A leucine on a strand of the target lay at the centre of the binding site, where side chains from the binder's CDR2 and CDR3 loops converged. The target was the general secretion pathway GspH domain-containing protein of Desulfohalobium retbaense, and the binder was a 123-residue nanobody (VHH). All structures and binding effects described here were computed, and none was measured experimentally.

Target sequence: MISSQGAELRSAVRSTRSHLMQARLEALKRYSTITFSLSQNGYNATNSDGNVLLFSKKFPRGVSAVVSSENEEFNFTPLGVVKNKNGRAKSFVFDVKNNKNDSVRMRISAAGNIKVMD

Starting nanobody: QVQLQESGGGLVQAGSSLRLACAATGSIFSDYYYGWYRQAPGKQRGMVAIIYDGGRTLYADSVKGRFTISRDNAKNTVYLQMNSLKPEDTATYYCHAFDPDYNLFSPDYPDYWGQGTQVTVSS

Predicted complex (target, then binder):
């Protein structure tokens, strides 16, 4: 049975996946690194110089991402590899949750594949 | 229907500090994210700093460590503290209010700009 809070969680996950895909595609299309920055309350994406904001998103009330003590940043590079802030190719996993203990896990592989787990 | 008014610009020597203020009127201040942008002659307008809800900030690489954006919700005002100013910081500085769900490639989300304040840094 899907509650309204469960539907909001799934909608937020779909939007997040769409924005991750957008960031990846912009990195490939423009041959530039796009930095995706994820916090508990939402996310944004900027170009490599940080002088162009591509998008921002605020999660709906009651929806949040599980991040470490700080934000998570990862770079979609021009050749499709995803790198951490230290320049190392790396996969990223994070959860998006609601107030009802529902959560959905997302994975971005170092090759740039974006999956919703479960 | 957000109106933005910048203040605090001026002519200063390199190494000096300035504090810009952006007063927001006409709409609910807390409904928007705010940023400072700048444009030098012959250049495109570029992002300098953004402040989100919860105090999270974002800076262009060229200003990190020197500029600090902040907001005062009680005064409906956003500030840009600019330290260690350089001649290349010379520009018109604009306050920008935008929807939290902003997307550069989707023009349906409203955004608002101030008229700008001039900052000139001499060597």
């Amino acid at each position: 049975m899907i509650s309204s809070q469960g539907a909001e969680l799934r909608s937020a996950v779909r939007s997040t996946r769409s924005h991750l895909m957008q960031a990846r595609l912009e990195a490939l299309k423009r041959y530039s690194t796009i930095t995706f920055s994820l916090s508990q309350n939402g996310y944004n994406a900027t170009n490599s110089d940080g002088n162009v904001l591509l998008f921002s998103k605020k999660f709906p009330r009651g929806v949040s991402a599980v991040v470490s003590s700080e934000n998570e940043e990862f770079n979609f590079t021009p050749l499709g590899v995803v790198k951490n802030k230290n320049g190392r190719a790396k996969s990223f996993v994070f959860d998006v949750k609601n107030n009802k203990n529902d959560s959905v896990r997302m994975r971005i592989s170092a090759a740039g594949n974006i999956k919703v787990m479960d | 229907q957000v109106q933005l008014q910048e203040s605090g610009g001026g002519l200063v020597q390199a190494g000096s500090s300035l504090r810009l203020a952006c007063a927001a009127t006409g709409s609910i201040f807390s409904d928007y994210y705010y940023g400072w942008y700048r444009q030098a002659p012959g250049k495109q307008r570029g992002m300098v700093a953004i402040i989100y809800d919860g105090g999270r900030t974002l800076y262009a690489d060229s200003v990190k460590g020197r500029f600090t954006i902040s907001r005062d919700n009680a005064k409906n005002t956003v500030y840009l503290q600019m330290n260690s100013l350089k001649p290349e910081d010379t520009a018109t500085y604009y306050c920008h209010a935008f929807d939290p769900d902003y997307n550069l490639f989707s023009p349906d989300y409203p955004d608002y700009w101030g008229q700008g304040t001039q900052v000139t840094v001499s060597s």

Residues are numbered sequentially along each chain, not by an antibody scheme. In the starting model, binder residues Pro100 to Phe105 of CDR3 ran alongside the target strand from the central leucine, Leu53, to Lys58. They paired with it through backbone hydrogen bonds and also reached Gln22 and Glu26 on a target helix. CDR2 met target Ser39, Asn44, Leu53 and Lys58, and the framework met target Asp49 and Asn51. Each trial altered the best design so far, termed the baseline.

Trial 1 introduced D101E, and the predicted verdict for binding was impairment. In CDR3, binder Asp101 had rested against target Lys57, formed a salt bridge with it and hydrogen-bonded to the backbone of Lys58. The variant could not be placed reliably on the target. Glutamate keeps the charge but adds a methylene, which suggested that the carboxylate's exact position mattered.

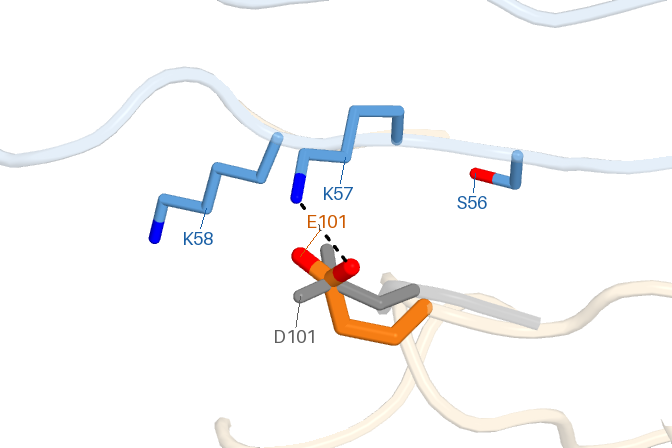
D101E beside target Ser56, Lys57 and Lys58, with the old side chain in gray, the new one in orange and target residues in blue. Here and below, any dashes link polar atoms that lie close in one sampled model; some don't hold up in repeat predictions, and the text doesn't count them.

In trial 2, the Y102F variant was predicted to bind about as well as the baseline, and it was not retained. Like the tyrosine, binder Phe102 in CDR3 contacted target Leu53 and paired with the Ser56 backbone, and it also reached Leu54 and Phe55. Elsewhere some contacts formed, including binder Tyr52 and Leu58 against target Leu53, while hydrogen bonds from binder Met47 to target Asn51 and binder Tyr52 to target Asn44 disappeared. The hydroxyl at position 102 appeared dispensable.

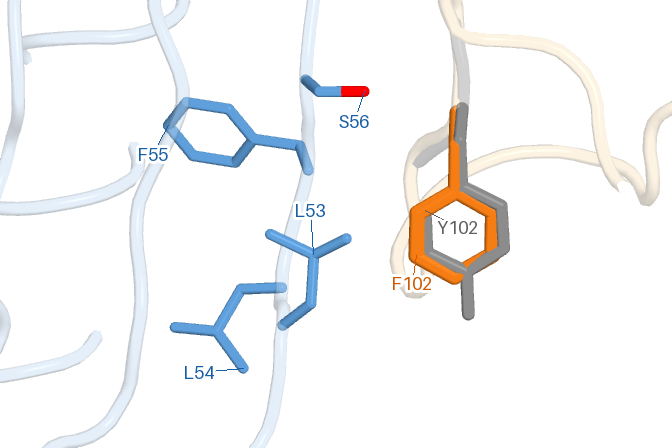
Y102F with target Leu53, Leu54, Phe55 and Ser56.

When Y33H was made in trial 3, modelled recognition of the target deteriorated sharply. Binder Tyr33, in CDR1, had only grazed target Ser56 and Lys58, yet the histidine variant gave no dependable complex. Such marginal contacts did not explain so large a loss.

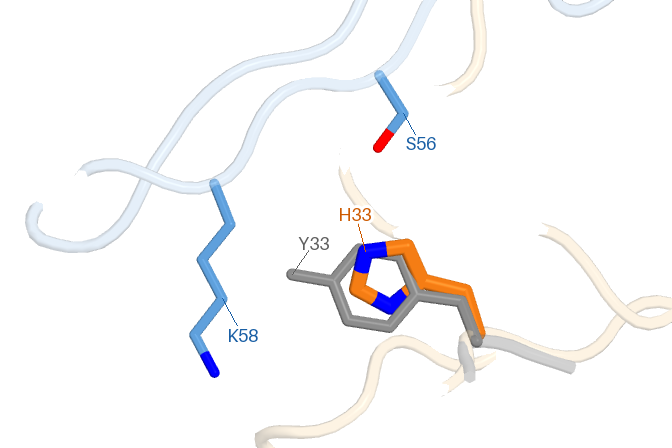
Y33H near target Ser56 and Lys58.

Y33F, in trial 4, was computed to be a strongly affinity-reducing change. It removed only the hydroxyl from the ring near target Ser56 and Lys58, but the binding arrangement again became uncertain. Together with the histidine result, this implied a need for the whole phenol, perhaps to support the neighbouring binder loops.

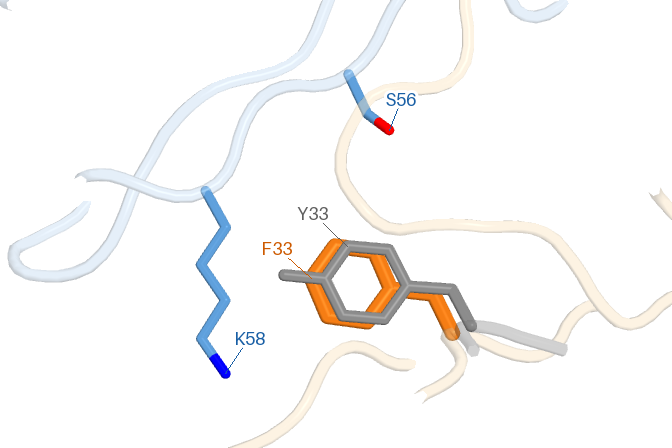
Y33F near target Ser56 and Lys58.

With P110E introduced in trial 5, the prediction was improved binding, and the variant became the baseline. Neither proline nor glutamate at this CDR3 position made lasting contact with the target, so direct interactions did not account for the gain. An effect on loop conformation or overall charge was possible.

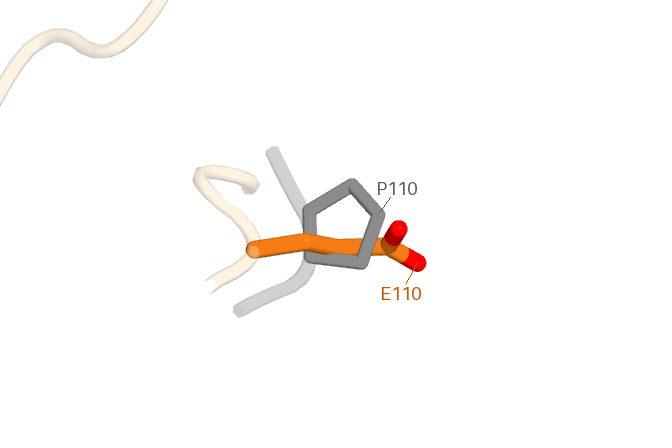
P110E, with no target residue close enough to be drawn.

Next to the baseline, the P100Y/Y102W variant of trial 6 was predicted to bind far worse. Binder Pro100 had lain against target Lys58 while its backbone hydrogen-bonded to Ser56 and Lys57, and tyrosine kept only the Lys58 contact. Binder Trp102 preserved the contacts of Tyr102 and added target Phe55, whereas binder Tyr52 lost its packing against target Asn44. Weakened backbone pairing was a plausible cause, although the two changes were not separated.

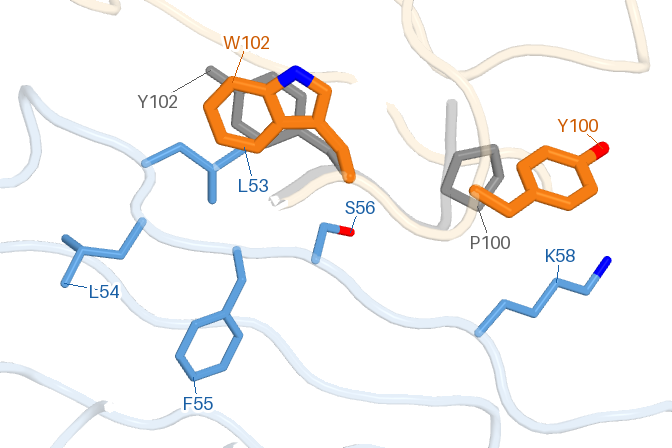
P100Y/Y102W with target Leu53 to Ser56 and Lys58.

When Y33S/P100L was made in trial 7, predicted recognition declined steeply. Binder Tyr33 had skirted target Ser56 and Lys58 and Pro100 had paired with the same strand, but the variant had no well-defined position on the target. Either change could have been responsible, since serine removes the phenol and leucine releases proline's constraint on the backbone.

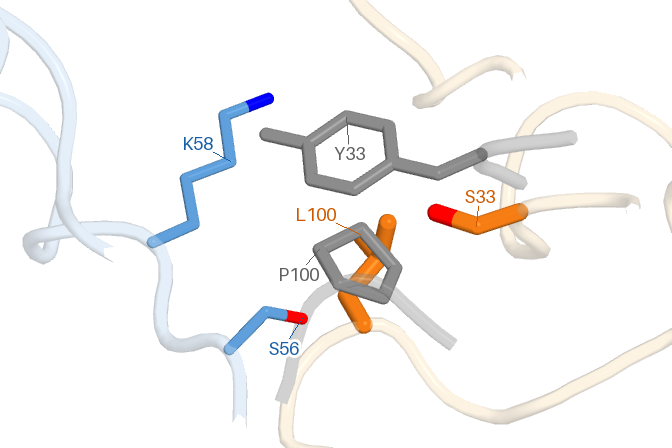
Y33S/P100L with target Ser56 and Lys58.

In trial 8, Y102N greatly reduced the computed affinity. In the baseline, binder Tyr102 covered target Leu53 and Leu54 and shared a backbone hydrogen bond with Ser56. No reliable complex emerged with asparagine. Because phenylalanine had been tolerated, the likely problem was the exchange of an aromatic ring for a small polar amide on a hydrophobic patch.

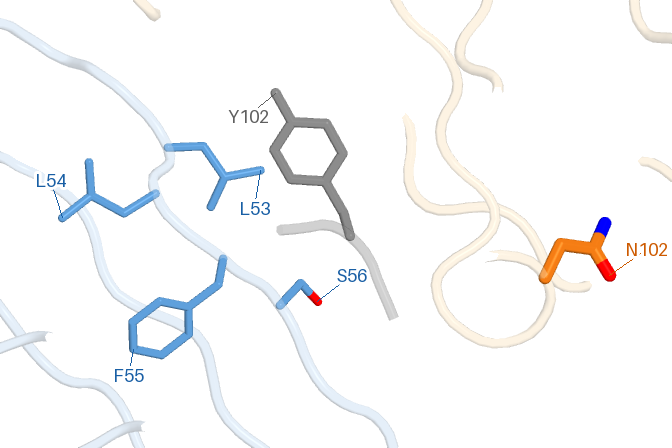
Y102N, overlaid on the earlier design's pose, with target Leu53, Leu54, Phe55 and Ser56.

Trial 9 introduced F98V, and the modelled verdict was severe impairment of binding. Binder Phe98, in CDR3, had pressed against target Leu53, and the valine variant could not be positioned with confidence. Valine is also hydrophobic, but it was probably too short to fill the space occupied by the ring.

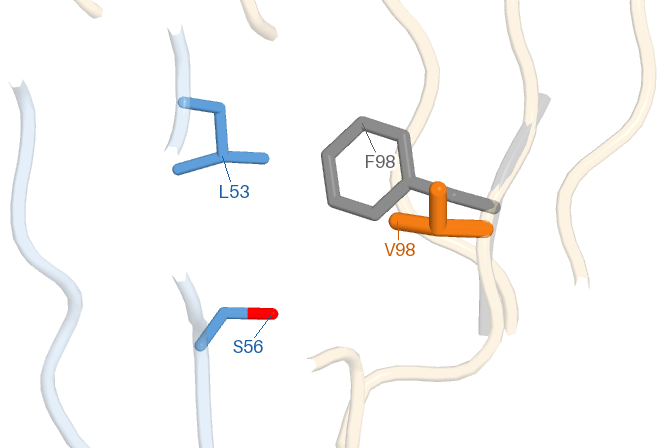
F98V with target Leu53 and Ser56.

The Y52S variant of trial 10 was expected to bind much more weakly than the baseline. In CDR2, binder Tyr52 had both leaned on target Asn44 and hydrogen-bonded to it, whereas serine left the complex poorly defined. A hydroxyl on a short side chain was apparently no substitute for the reach and surface of the ring.

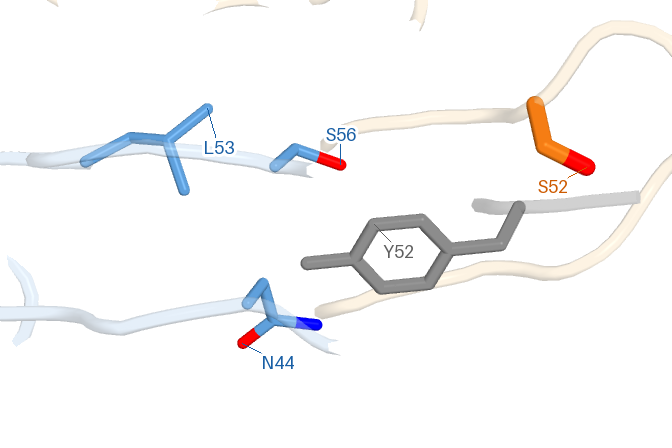
Y52S with target Asn44, Leu53 and Ser56.

When P100Q was made in trial 11, computed recognition deteriorated. Binder Gln100 still touched target Lys58, but the backbone hydrogen bonds to target Ser56 and Lys57 were gone, as in the variant carrying Tyr100. This suggested that proline's ring held the CDR3 backbone in a shape suited to the target strand.

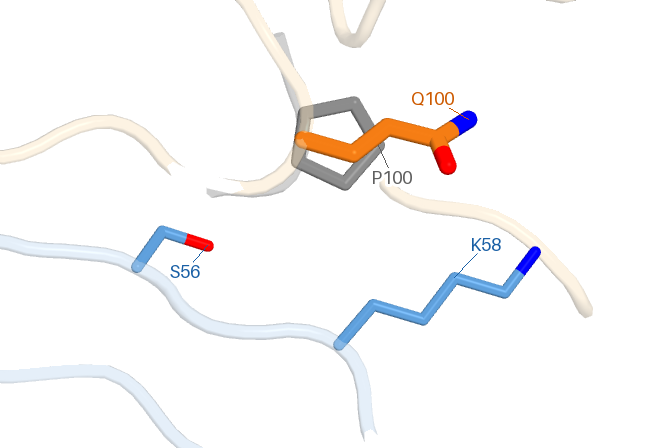
P100Q with target Ser56 and Lys58.

L104W, in trial 12, was predicted to be a strongly affinity-reducing change. Both leucine and tryptophan at this CDR3 position sat against target Leu54 and formed a backbone hydrogen bond with it. The unchanged contacts left the loss unexplained, although the bulky indole may have fitted poorly.

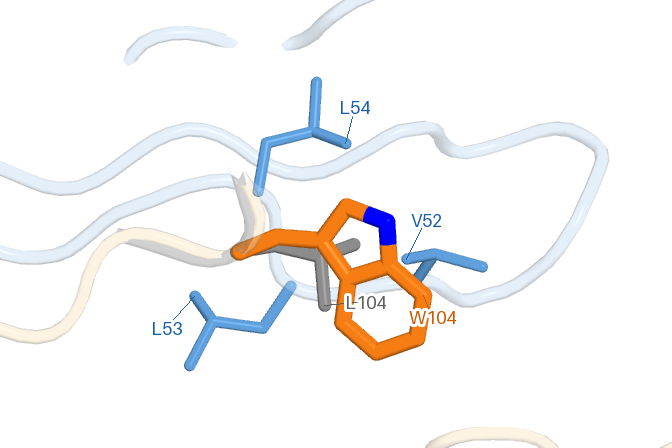
L104W with target Val52, Leu53 and Leu54.

With D101H introduced in trial 13, the prediction was a large loss of binding. Histidine lacks the negative charge with which binder Asp101 had engaged target Lys57, and the variant yielded no trustworthy bound structure. Glutamate had cost less against the earlier baseline, consistent with a need for both the charge and the short reach of aspartate.

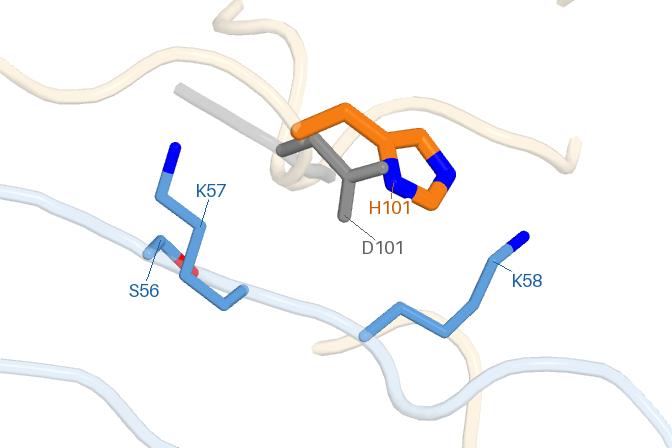
D101H with target Ser56, Lys57 and Lys58.

Compared with the baseline, the P100W variant of trial 14 bound far worse in the model. Whereas binder Pro100 had engaged target Ser56, Lys57 and Lys58, no convincing placement was found with tryptophan. Loss of the backbone constraint, compounded by bulk, would fit the milder result with glutamine and the large losses in the double variants carrying tyrosine or leucine here.

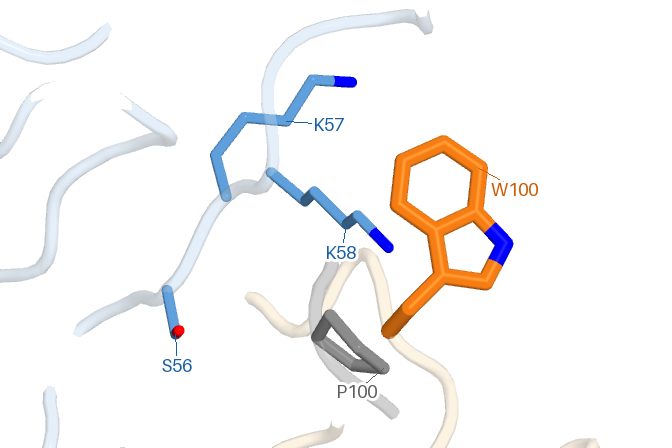
P100W with target Ser56, Lys57 and Lys58.

When I50A was made in trial 15, predicted recognition continued essentially unaltered, and the baseline was kept. Shortening binder Ile50, in CDR2, removed its contact with target Leu53. Hydrogen bonds appeared from binder Tyr37 to the backbone of target Leu53 and from binder Asp53 to target Asn41, and these may have offset the lost packing.

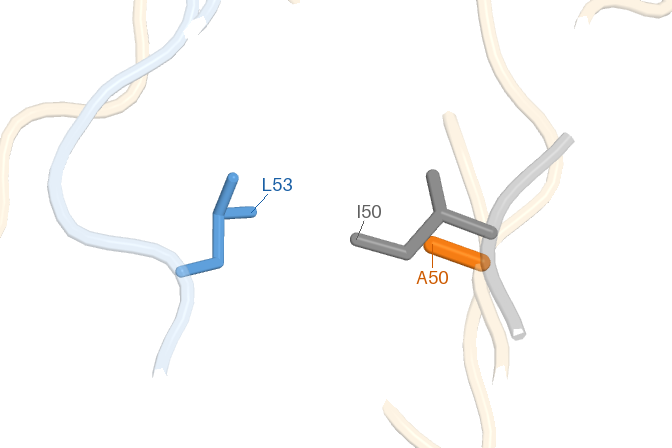
I50A with target Leu53.

In trial 16, L58I was computed to be an affinity-enhancing change and was carried forward with P110E. Binder Leu58, in CDR2, had only brushed target Asn44, Thr46 and Glu73, whereas isoleucine settled against Thr46. Binder Asp53 also gained packing and a hydrogen bond with target Asn41. Branching closer to the backbone may have presented a better nonpolar surface to the threonine.

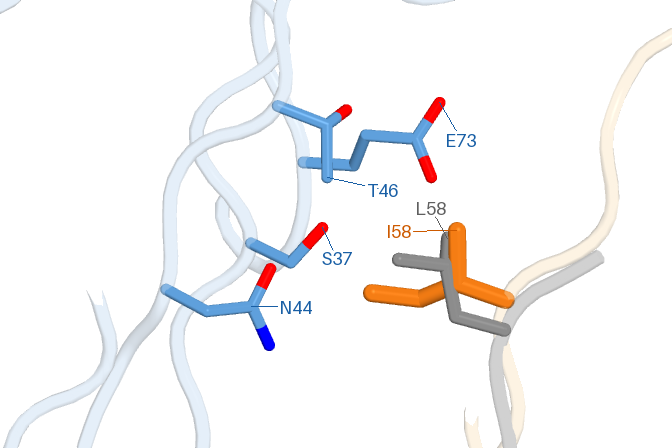
L58I with target Ser37, Asn44, Thr46 and Glu73.

Trial 17 introduced Y52F/D108N, and the predicted verdict was improvement, so both changes entered the baseline. Binder Tyr52 had by then been contacting target Asn44 without a hydrogen bond, and phenylalanine preserved that packing. Position 108 in CDR3 had no persistent target contact before or after. Binder Asp53 left target Asn41 and recovered the salt bridge to Lys58 seen in the starting model. Binder Arg56 gained a hydrogen bond to target Asn44, and binder Asp101 regained packing against target Lys57. The ring seemed sufficient at position 52, but neither change could be credited alone.

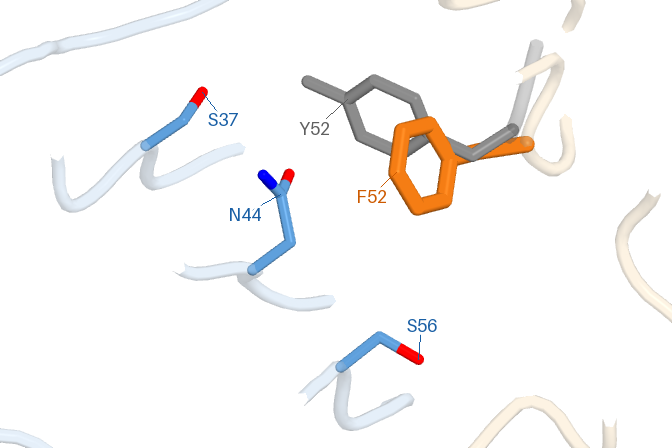
Y52F with target Ser37, Asn44 and Ser56.

The D99P variant of trial 18 was predicted to bind better than the baseline and replaced it. In CDR3, binder Asp99 had scarcely reached target Ser56, and proline made no stable target contact. Further along the loop, binder Phe105 gained contact with target Gln22, while binder Tyr102 withdrew from target Leu54. These shifts offered no clear explanation, though a second proline beside Pro100 may have stiffened the loop in its bound shape.

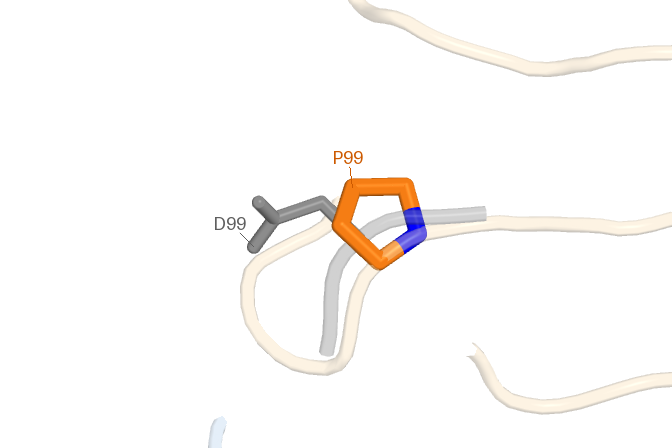
D99P, with no target residue close enough to be drawn.

The best design overall carried Y52F/L58I/D99P/D108N/P110E. It was predicted to bind far better than the starting nanobody, and its interface was modelled with confidence.

Final nanobody: QVQLQESGGGLVQAGSSLRLACAATGSIFSDYYYGWYRQAPGKQRGMVAIIFDGGRTIYADSVKGRFTISRDNAKNTVYLQMNSLKPEDTATYYCHAFPPDYNLFSPNYEDYWGQGTQVTVSS

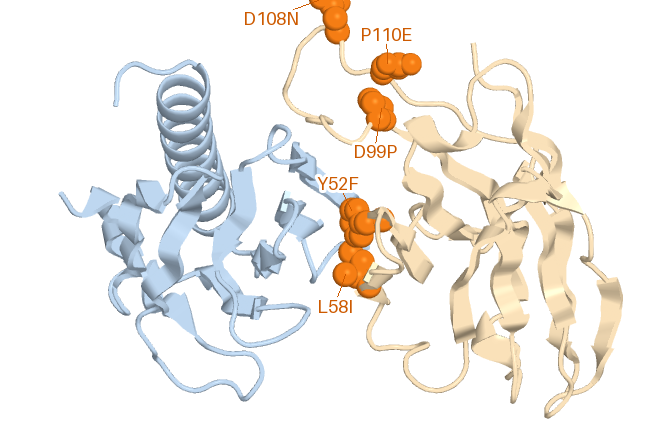
The whole final complex, with the target in pale blue, the binder in pale orange and the side chains that differ from the start as orange spheres.

Taken together, the predictions favored a binder whose CDR3 paired with the target strand from Leu53 to Lys58 through the backbone of binder positions 100, 102 and 104. At the hydrophobic end of that strand, they favored Phe98 and either tyrosine or phenylalanine at position 102 against target Leu53, with Leu104 against target Leu54. At the basic end, they favored a rigid Pro100 and a short, acidic Asp101 facing target Lys57. In CDR2, position 52 called for an aromatic ring against target Asn44, and isoleucine was preferred to leucine at 58, although its contact with target Thr46 did not persist in the final model. Position 50 tolerated alanine.

Other final contacts came from positions that were never varied. Binder Asp53 formed a salt bridge with target Lys58, and binder Arg56 hydrogen-bonded to target Ser37, Ser39 and Asn44. Binder Asn103 and Phe105 met the target helix, while framework Tyr37 and Met47 bonded to the backbone of target Leu53 and Asn51, respectively.

The predictions disfavored small side chains in place of the binder's rings at 52, 98 and 102, tryptophan at 104, and every tested replacement of Pro100, Asp101 or Tyr33, despite that tyrosine's slight contact with the target. They favored leaving the strand-pairing residues intact and making changes around them, such as proline at 99 and glutamate at 110, where expected binding improved without any steady contact of their own.